# Designing a minibinder against a putative acetyltransferase

The target, a putative acetyltransferase from Enterobacteriaceae or possibly one domain of it: MTSLLEDESARPALSLLARYEGKAVGHILFTRATFKGEMDSPLMHILAPLAVIPEYQGMGVGGRLIRTGIEHLRLMGCQTVFVLGHATYYPRHGFEPCAGDKGYPAPYPIPEEHKACWMMQSLTAQPMTLTGHIRCADPDETGALT

The starting design, a 76-residue minibinder: MIEIEELKGKLITLKAKDKDGKVYKVYAHSFEGEPVSLEFLEIDGKLPFKNILIPVKSNKVEDVKKKLEELGYEIL

Predicted complex (target, then binder):
């Protein structure tokens, strides 16, 4: 009987685990993102979530997870990565705030005072020419707020 | 020394409610022979976002649900 764990091809996700001396201390997930209503969207991902257990924060675990993940995505041909997170943290890793103002509204409602928390990073030399509302490819994730 | 490895497996999402009625989207990740990662996002859209890594020594959905119930969450 094939378990659900063997069907990775059904979801274009990248999941990375960080270990420190054998102990799992951090995790990052990138999931497929698309333009709302488009079947032929370019390859894009959303970073959500990133977690590091508190005792290991400040040791570069988060940065290693981000850098490693972005390199994997770049090799896969990913054009753009989005993140919803702290605007005081992600820009040091190449993310630009206010992706909604750049033509990429988030899949979730974001209060105006927090619009800088929806961020993006181009992974190619040429920026995307398409714009549009971003949707999570996972149906359970796209329906949460509406 | 920090070592990074790719996890293979299916992402399973759950909804869980805490004792105050707040609902979270919980990501349950399995990896070969390792605990499942539980990560929480607050679904009502308010900041700050909360991401917590909680190991579960099982890749079975029922054991993940049991762990969440032990931590005081109601599975929706």
């Amino acid at each position: 009987m094939t378990s659900l764990l063997e069907d990775e091809s059904a979801r274009p996700a990248l999941s990375l685990l960080a270990r420190y001396e054998g102990k799992a201390v951090g995790h990052i997930l990138f999931t497929r993102a698309t333009f709302k209503g488009e079947m032929d969207s370019p390859l894009m991902h959303i970073l959500a979530p990133l977690a590091v257990i508190p005792e290991y924060q400040g040791m570069g675990v988060g940065g290693r997870l981000i850098r490693t993940g972005i390199e994997h995505l770049r090799l896969m041909g990913c054009q753009t990565v989005f993140v919803l997170g702290h605007a005081t943290y992600y820009p040091r890793h190449g993310f630009e705030p206010c992706a909604g103002d750049k033509g990429y509204p988030a899949p979730y409602p974001i209060p105006e005072e927090h619009k800088a928390c929806w961020m993006m990073q181009s992974l190619t030399a040429q920026p995307m020419t398409l714009t549009g509302h971003i949707r999570c490819a996972d149906p359970d994730e796209t329906g949460a707020l509406t | 020394m920090i070592e990074i490895e790719e996890l293979k497996g299916k992402l399973i999402t759950l909804k869980a409610k805490d004792k105050d009625g707040k609902v979270y989207k919980v990501y349950a990740h399995s990896f070969e022979g390792e605990p499942v990662s539980l990560e929480f996002l607050e679904i009502d859209g308010k900041l700050p976002f909360k991401n917590i890594l909680i190991p579960v020594k099982s890749n079975k959905v029922e054991d993940v649900k049991k762990k969440l119930e032990e931590l005081g969450y109601e599975i929706l």

The site centered on the target's strand from L14 to Y20, which paired with the binder's first strand through backbone hydrogen bonds. On one side lay a target helix carrying V61, R64, L65 and T68. On the other lay target H27, L29 and P49, with L84, G85 and H114 further along.

All structures and binding effects here were computed, not measured, and may be mistaken. Each round was compared with the baseline, the best design up to that point.

Round 1. G9I put a branched side chain on a binder loop glycine that only grazed target L5. The design came out behind in the prediction and was dropped. The binder moved, and I9 found no lasting contact. The loop may have needed glycine's backbone freedom.

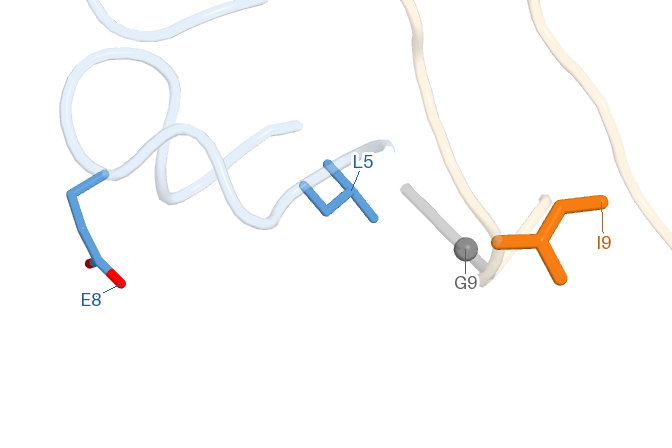
G9I near target L5 and E8, with the old side chain in gray, the new one in orange and target residues in blue. Throughout, dashed lines are the polar contacts of just the one model drawn; the text follows the consensus of the predictions, so the two can differ.

Round 2. I4H+L7T+F49L changed three hydrophobic binder residues. I4 had nestled among target L16, A18, R64, L65 and T68, L7 had touched target S15 and L17, and F49 had rested on target L84 and G85. Predicted affinity fell, and the starting design stayed. No reliable binding arrangement emerged. A polar histidine seems ill suited to the largely nonpolar pocket around binder position 4, but any of the three could have been responsible.

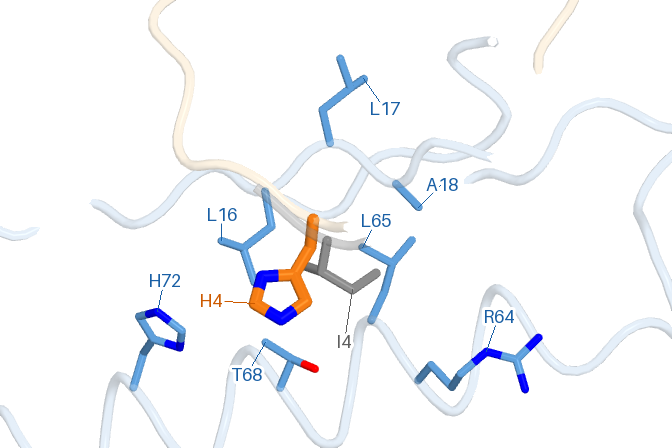
I4H with target L16, A18, R64, L65 and T68 among the surrounding residues.

Round 3. D44N removed the charge from a binder loop residue with no persistent target contact. It was predicted to boost binding and became the baseline. The binder settled differently, but N44 made no stable contact either, so the contacts did not explain the gain.

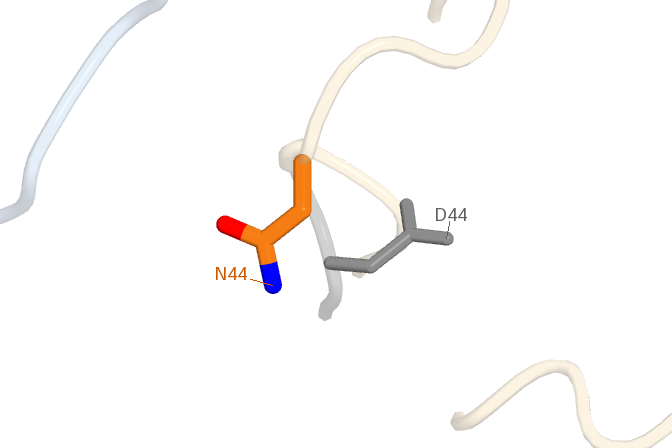
D44N, with the old binder overlaid on the new pose and no target residue close enough to draw.

Round 4. E3W+H29L replaced two polar binder residues. E3 had paired with target R19 through its backbone, and H29 had hydrogen-bonded to target S15. The pair was predicted to bind worse and was discarded. W3 kept the backbone pairing, while binder L29 leaned on target H27 and lost the bond to S15. Leucine's side chain cannot hydrogen-bond, a plausible cost, though the tryptophan and a change in the binder's position clouded the picture.

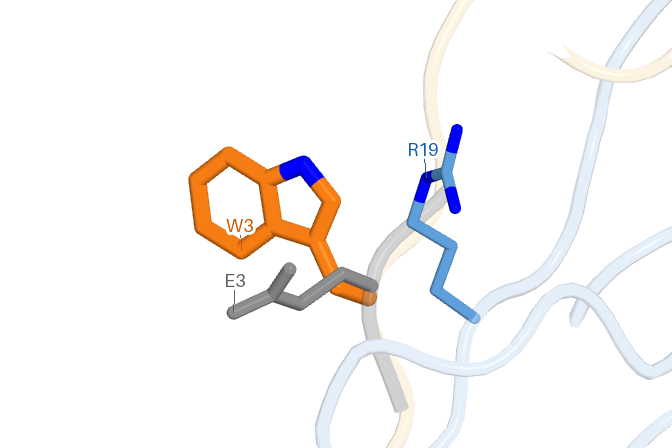
E3W beside target R19.

Round 5. K15E reversed the charge of a binder lysine that brushed target D140. The prediction put it behind the baseline, which stood. The binder shifted and E15 held no contact, perhaps because a weak attraction to the aspartate had become a repulsion.

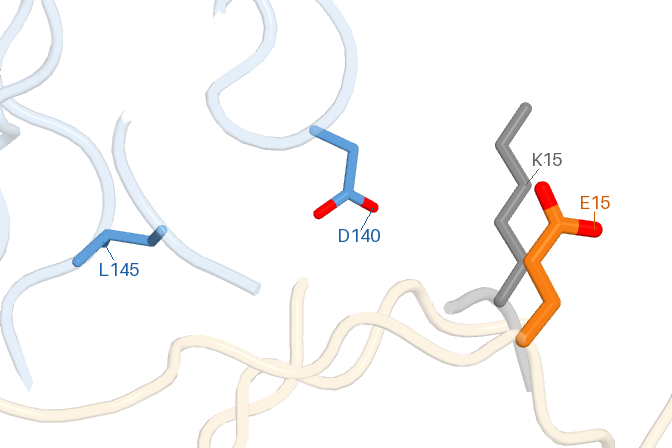
K15E near target D140 and L145.

Round 6. H29S shrank the binder histidine that hydrogen-bonded to target S15. Predicted affinity dropped, so the histidine stayed. In the altered complex, serine only skimmed target H27. Since leucine had also lost the bond to S15, the position probably needed both polarity and reach.

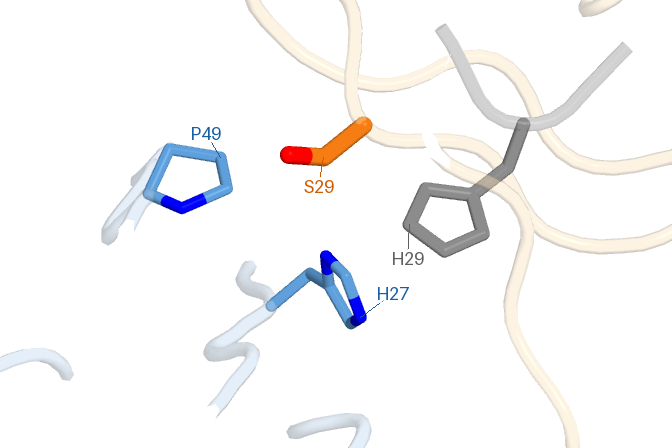
H29S near target H27 and P49, with the old binder overlaid on the new pose.

Round 7. M1I+K25Q+F49H altered three binder contacts: M1 against target Y20, K25 in a salt bridge with target D138, and F49 on target L84 and G85. The combination was predicted to diminish binding and was set aside. The binder moved, I1 made only glancing contacts, and Q25 and H49 made no lasting ones. Losing either the charge pair or the nonpolar contacts could have accounted for the result.

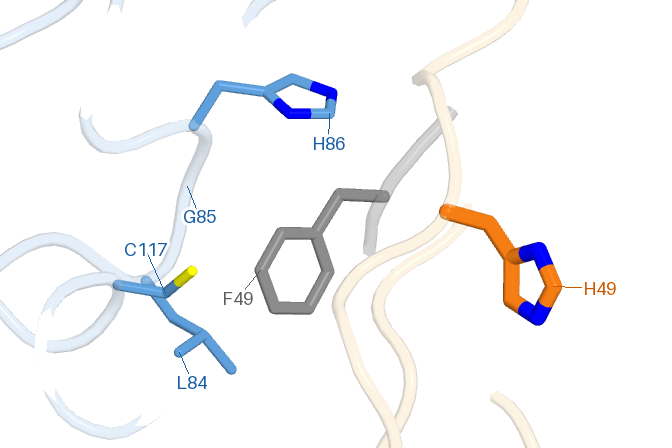
F49H beside target L84, G85, H86 and C117.

Round 8. L53F enlarged a binder leucine that lay against target V25, G26 and I53. Predicted binding was about the same, and the leucine was retained. The ring kept those neighbors and also reached target L17, A24, H27 and A51, while binder N51 lost touch with target A51. The patch apparently had room for a larger hydrophobe without rewarding it.

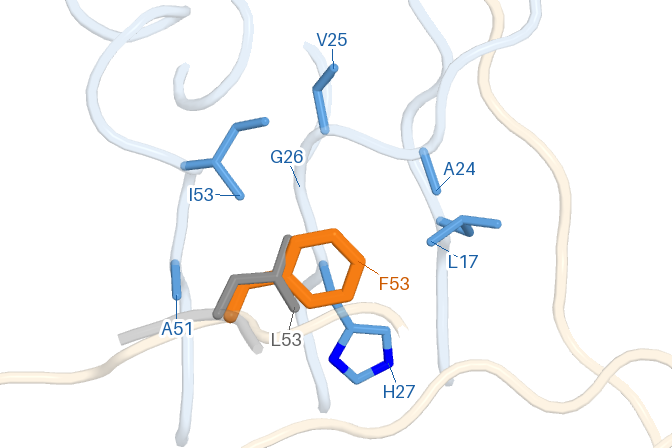
L53F among target L17, A24, V25, G26, H27, A51 and I53.

Round 9. E6D shortened a glutamate in the binder's first strand that lay across target L14 and L16. This design was predicted to bind worse and went no further. D6 reached only L16, and new contacts from binder residues 10 to 12 did not compensate. Glutamate's extra methylene likely helped cover the leucines while holding the charge away from them.

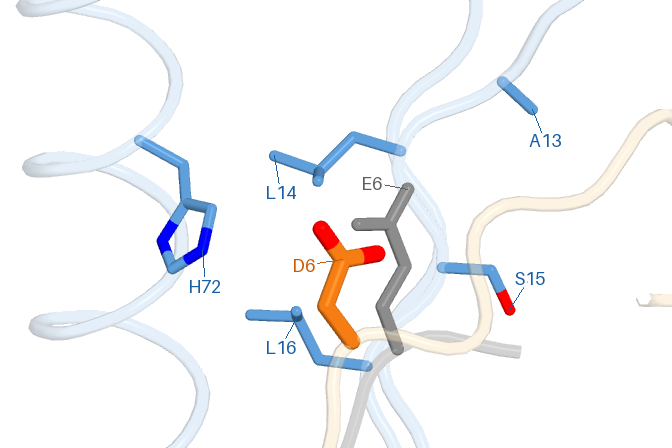
E6D next to target A13, L14, S15, L16 and H72.

Round 10. E39I made a binder strand residue hydrophobic where it lightly touched target P49. It came out behind in the prediction, leaving the baseline unchanged. I39 had no firm contact, and the binder shifted so that its F40 met target H27, P49 and A51. The change seemed to rearrange this part of the interface without improving it.

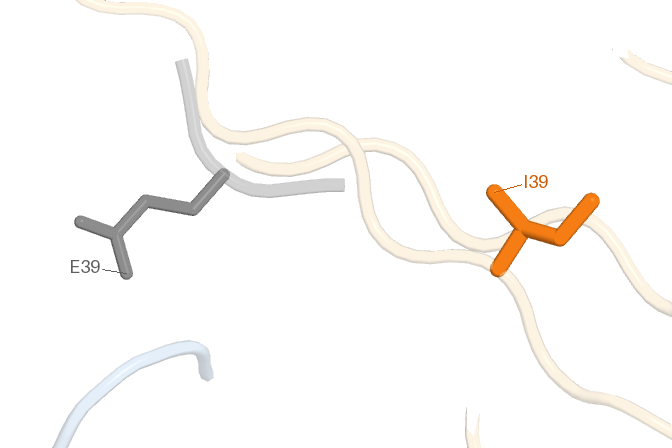
E39I, with the old binder overlaid on the new pose and no target residue within drawing range.

Round 11. T13G+P35V+V56L changed binder T13, which grazed target L4 and L145, and two binder residues without regular target contacts. Predicted affinity rose, and all three were carried forward. Of the new residues, only V35 reached the target, faintly, at L5. The repositioned binder gained a salt bridge from its E3 to target R19 and a contact from its F31 to target L17, but loosened its hold on target L29. The benefit may have been indirect, and no single substitution could be credited.

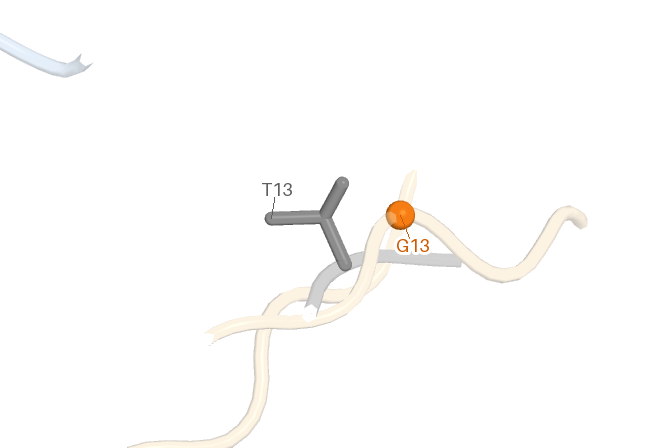
T13G, with the old binder overlaid on the new pose and no target residue near enough to show.

Round 12. K15E+V61T combined the charge reversal at binder K15, by then without a stable contact, with a polar replacement for binder V61, which touched target L5. The pair fell far behind in the prediction and was rejected. Neither new residue engaged the target, and the binder moved, losing the salt bridge from its E3 to target R19. Round 5 made K15E a suspect, but V61T had not been tested alone.

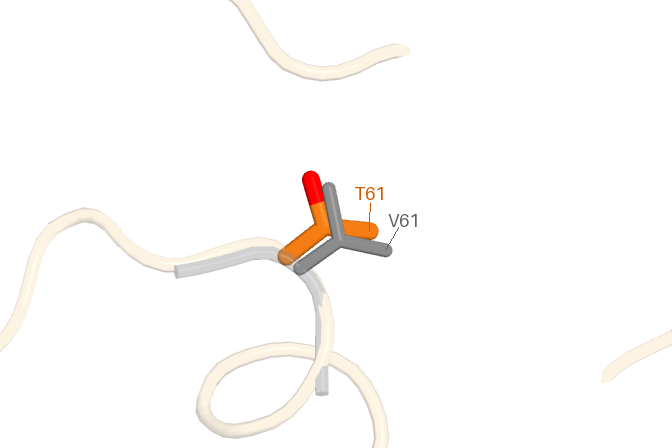
V61T, with the old binder overlaid on the new pose and no target residue close enough to draw.

Round 13. L7N+K46L+E62N replaced binder L7, which rested on target L17, K46, which lay against target P107 and Y108, and E62, which skimmed target M1 and S3. Together they were predicted to diminish binding and were not kept. N7 preserved the backbone bond to target S15 but let go of L17, L46 touched only Y108, and N62 had no consistent partner. Uncovering L17 was one plausible cost among several.

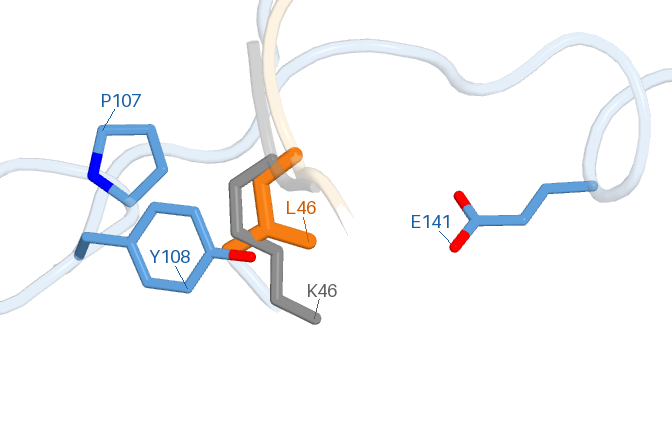
K46L near target P107, Y108 and E141.

Round 14. G33I+V61T enlarged a binder loop glycine that had no settled contact and again replaced the binder valine touching target L5. The design was predicted to bind better and became the baseline. Neither new residue held the target, but the binder moved, bringing its E5 against target L17 and its L11 and Y27 against target L29, which may have helped. The salt bridge from binder E3 to target R19 vanished here too, so it seemed dispensable. V61T was tolerated in this company, strengthening the suspicion of K15E in round 12.

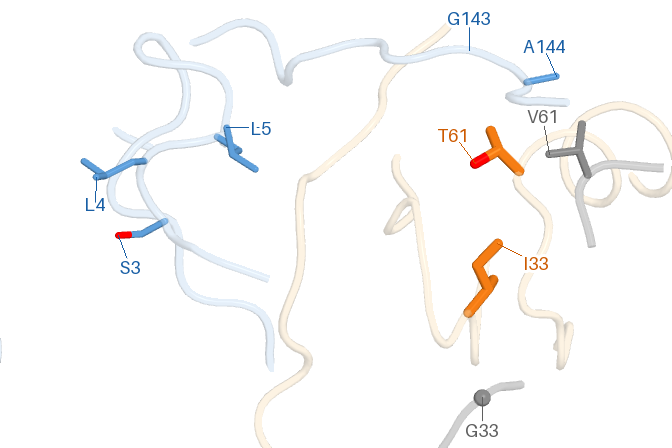
V61T and G33I with target S3, L4, L5, G143 and A144.

Round 15. E39K+K65T reversed the charge of binder E39, then touching target A48, and replaced binder K65, which had no regular contact. Predicted affinity fell sharply, and both were dropped. K39 hydrogen-bonded to the backbone of target A48 and touched P49. However, binder E34 lost its salt bridge to target R19, and both it and binder V35 left target L17. Those losses probably outweighed the local gain, whichever substitution caused them.

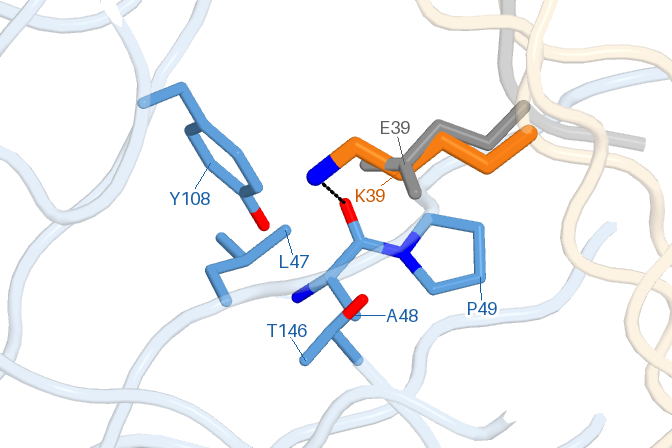
E39K among target L47, A48, P49, Y108 and T146.

Round 16. F31P put proline in place of a binder loop phenylalanine that no longer held the target. It came out ahead in the prediction and joined the baseline. P31 made no lasting contact, while binder E39 replaced binder S37 against target P49. Proline may have stiffened the loop in a useful shape, though the contacts offered little explanation.

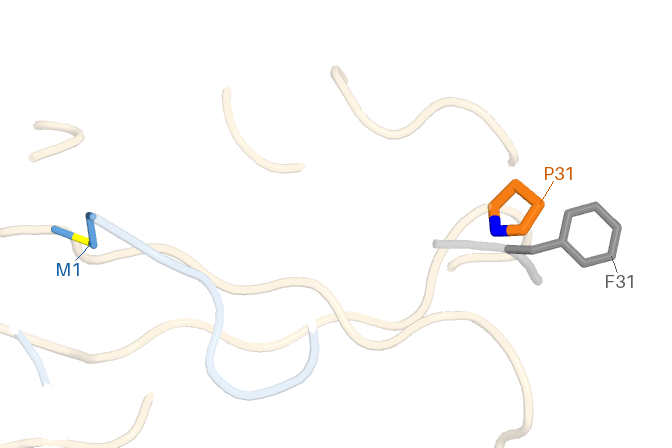
F31P near target M1.

Round 17. Y27K+E39L replaced binder Y27, which covered target L29 and P49, and binder E39, which also touched P49. The pair was predicted to bind far worse, so the baseline held. L39 touched target A48 and P49, but K27 left its patch and only brushed target C136 and D138. Binder F49 also lost a backbone hydrogen bond to target H86. Removing the aromatic cover was a likely cost, although every design replacing E39 had also fared worse.

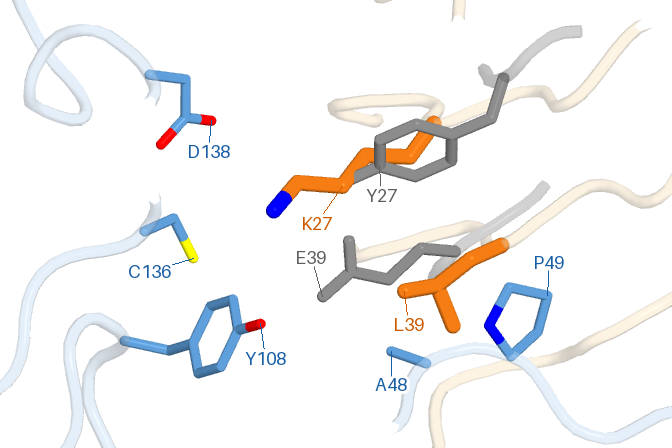
Y27K and E39L with target A48, P49, Y108, C136 and D138, the old binder overlaid on the new pose.

Round 18. L53H placed a polar ring where the binder's leucine met target V25, G26, A51 and I53. It was predicted to diminish binding greatly and was discarded. H53 kept only A51, and as the binder moved, its P55 left target I53 and its E34 left target L17 and R19. Because phenylalanine had been tolerated, polarity was a likelier problem than size.

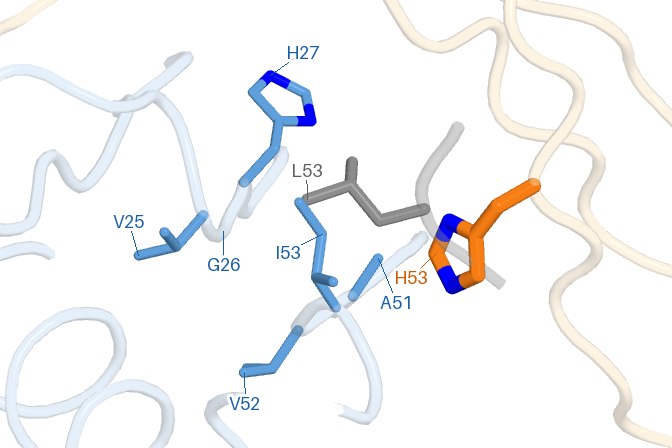
L53H among target V25, G26, H27, A51, V52 and I53.

The best design overall came from round 16: MIEIEELKGKLIGLKAKDKDGKVYKVYAHSPEIEVVSLEFLEINGKLPFKNILIPLKSNKTEDVKKKLEELGYEIL

It carried T13G+F31P+G33I+P35V+D44N+V56L+V61T and was predicted to bind far better than the start, with a confidently modelled interface. Of these residues, only V35 made firm target contacts, with L17 and H27, so the gains probably came largely from how the binder was shaped and seated.

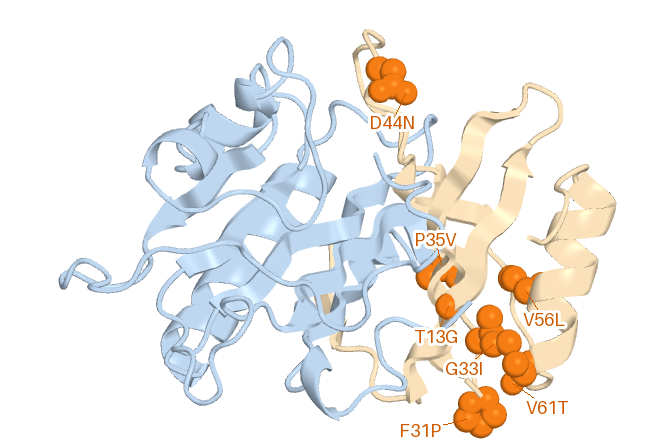
The final complex, with the target in pale blue, the binder in pale orange and side chains that differ from the start as orange spheres.

The predictions favored a binder whose first strand paired with the target's, through backbone bonds from binder E3, E5 and L7 to target R19, L17 and S15. Along it, they favored a hydrophobe at binder position 4 for the pocket by target L16 and L65, glutamate's length at 6, and leucine at 7 against target L17. Binder E5 and E34 supplied negative charges for target R19.

Beyond that strand, they favored histidine at binder position 29 to reach target S15, and leucine or phenylalanine at 53 for the patch around target V25 and I53. Binder Y27 over target L29 and P49, and binder F49 by target G85 and H86, also looked worth keeping, though they, like I4 and L7, were only changed in combinations.

The changes to avoid, by these predictions, were histidine at binder position 53, a shorter side chain at 6 or 29, isoleucine at 9, glutamate at 15, and the hydrophobic or positive replacements tried at 39.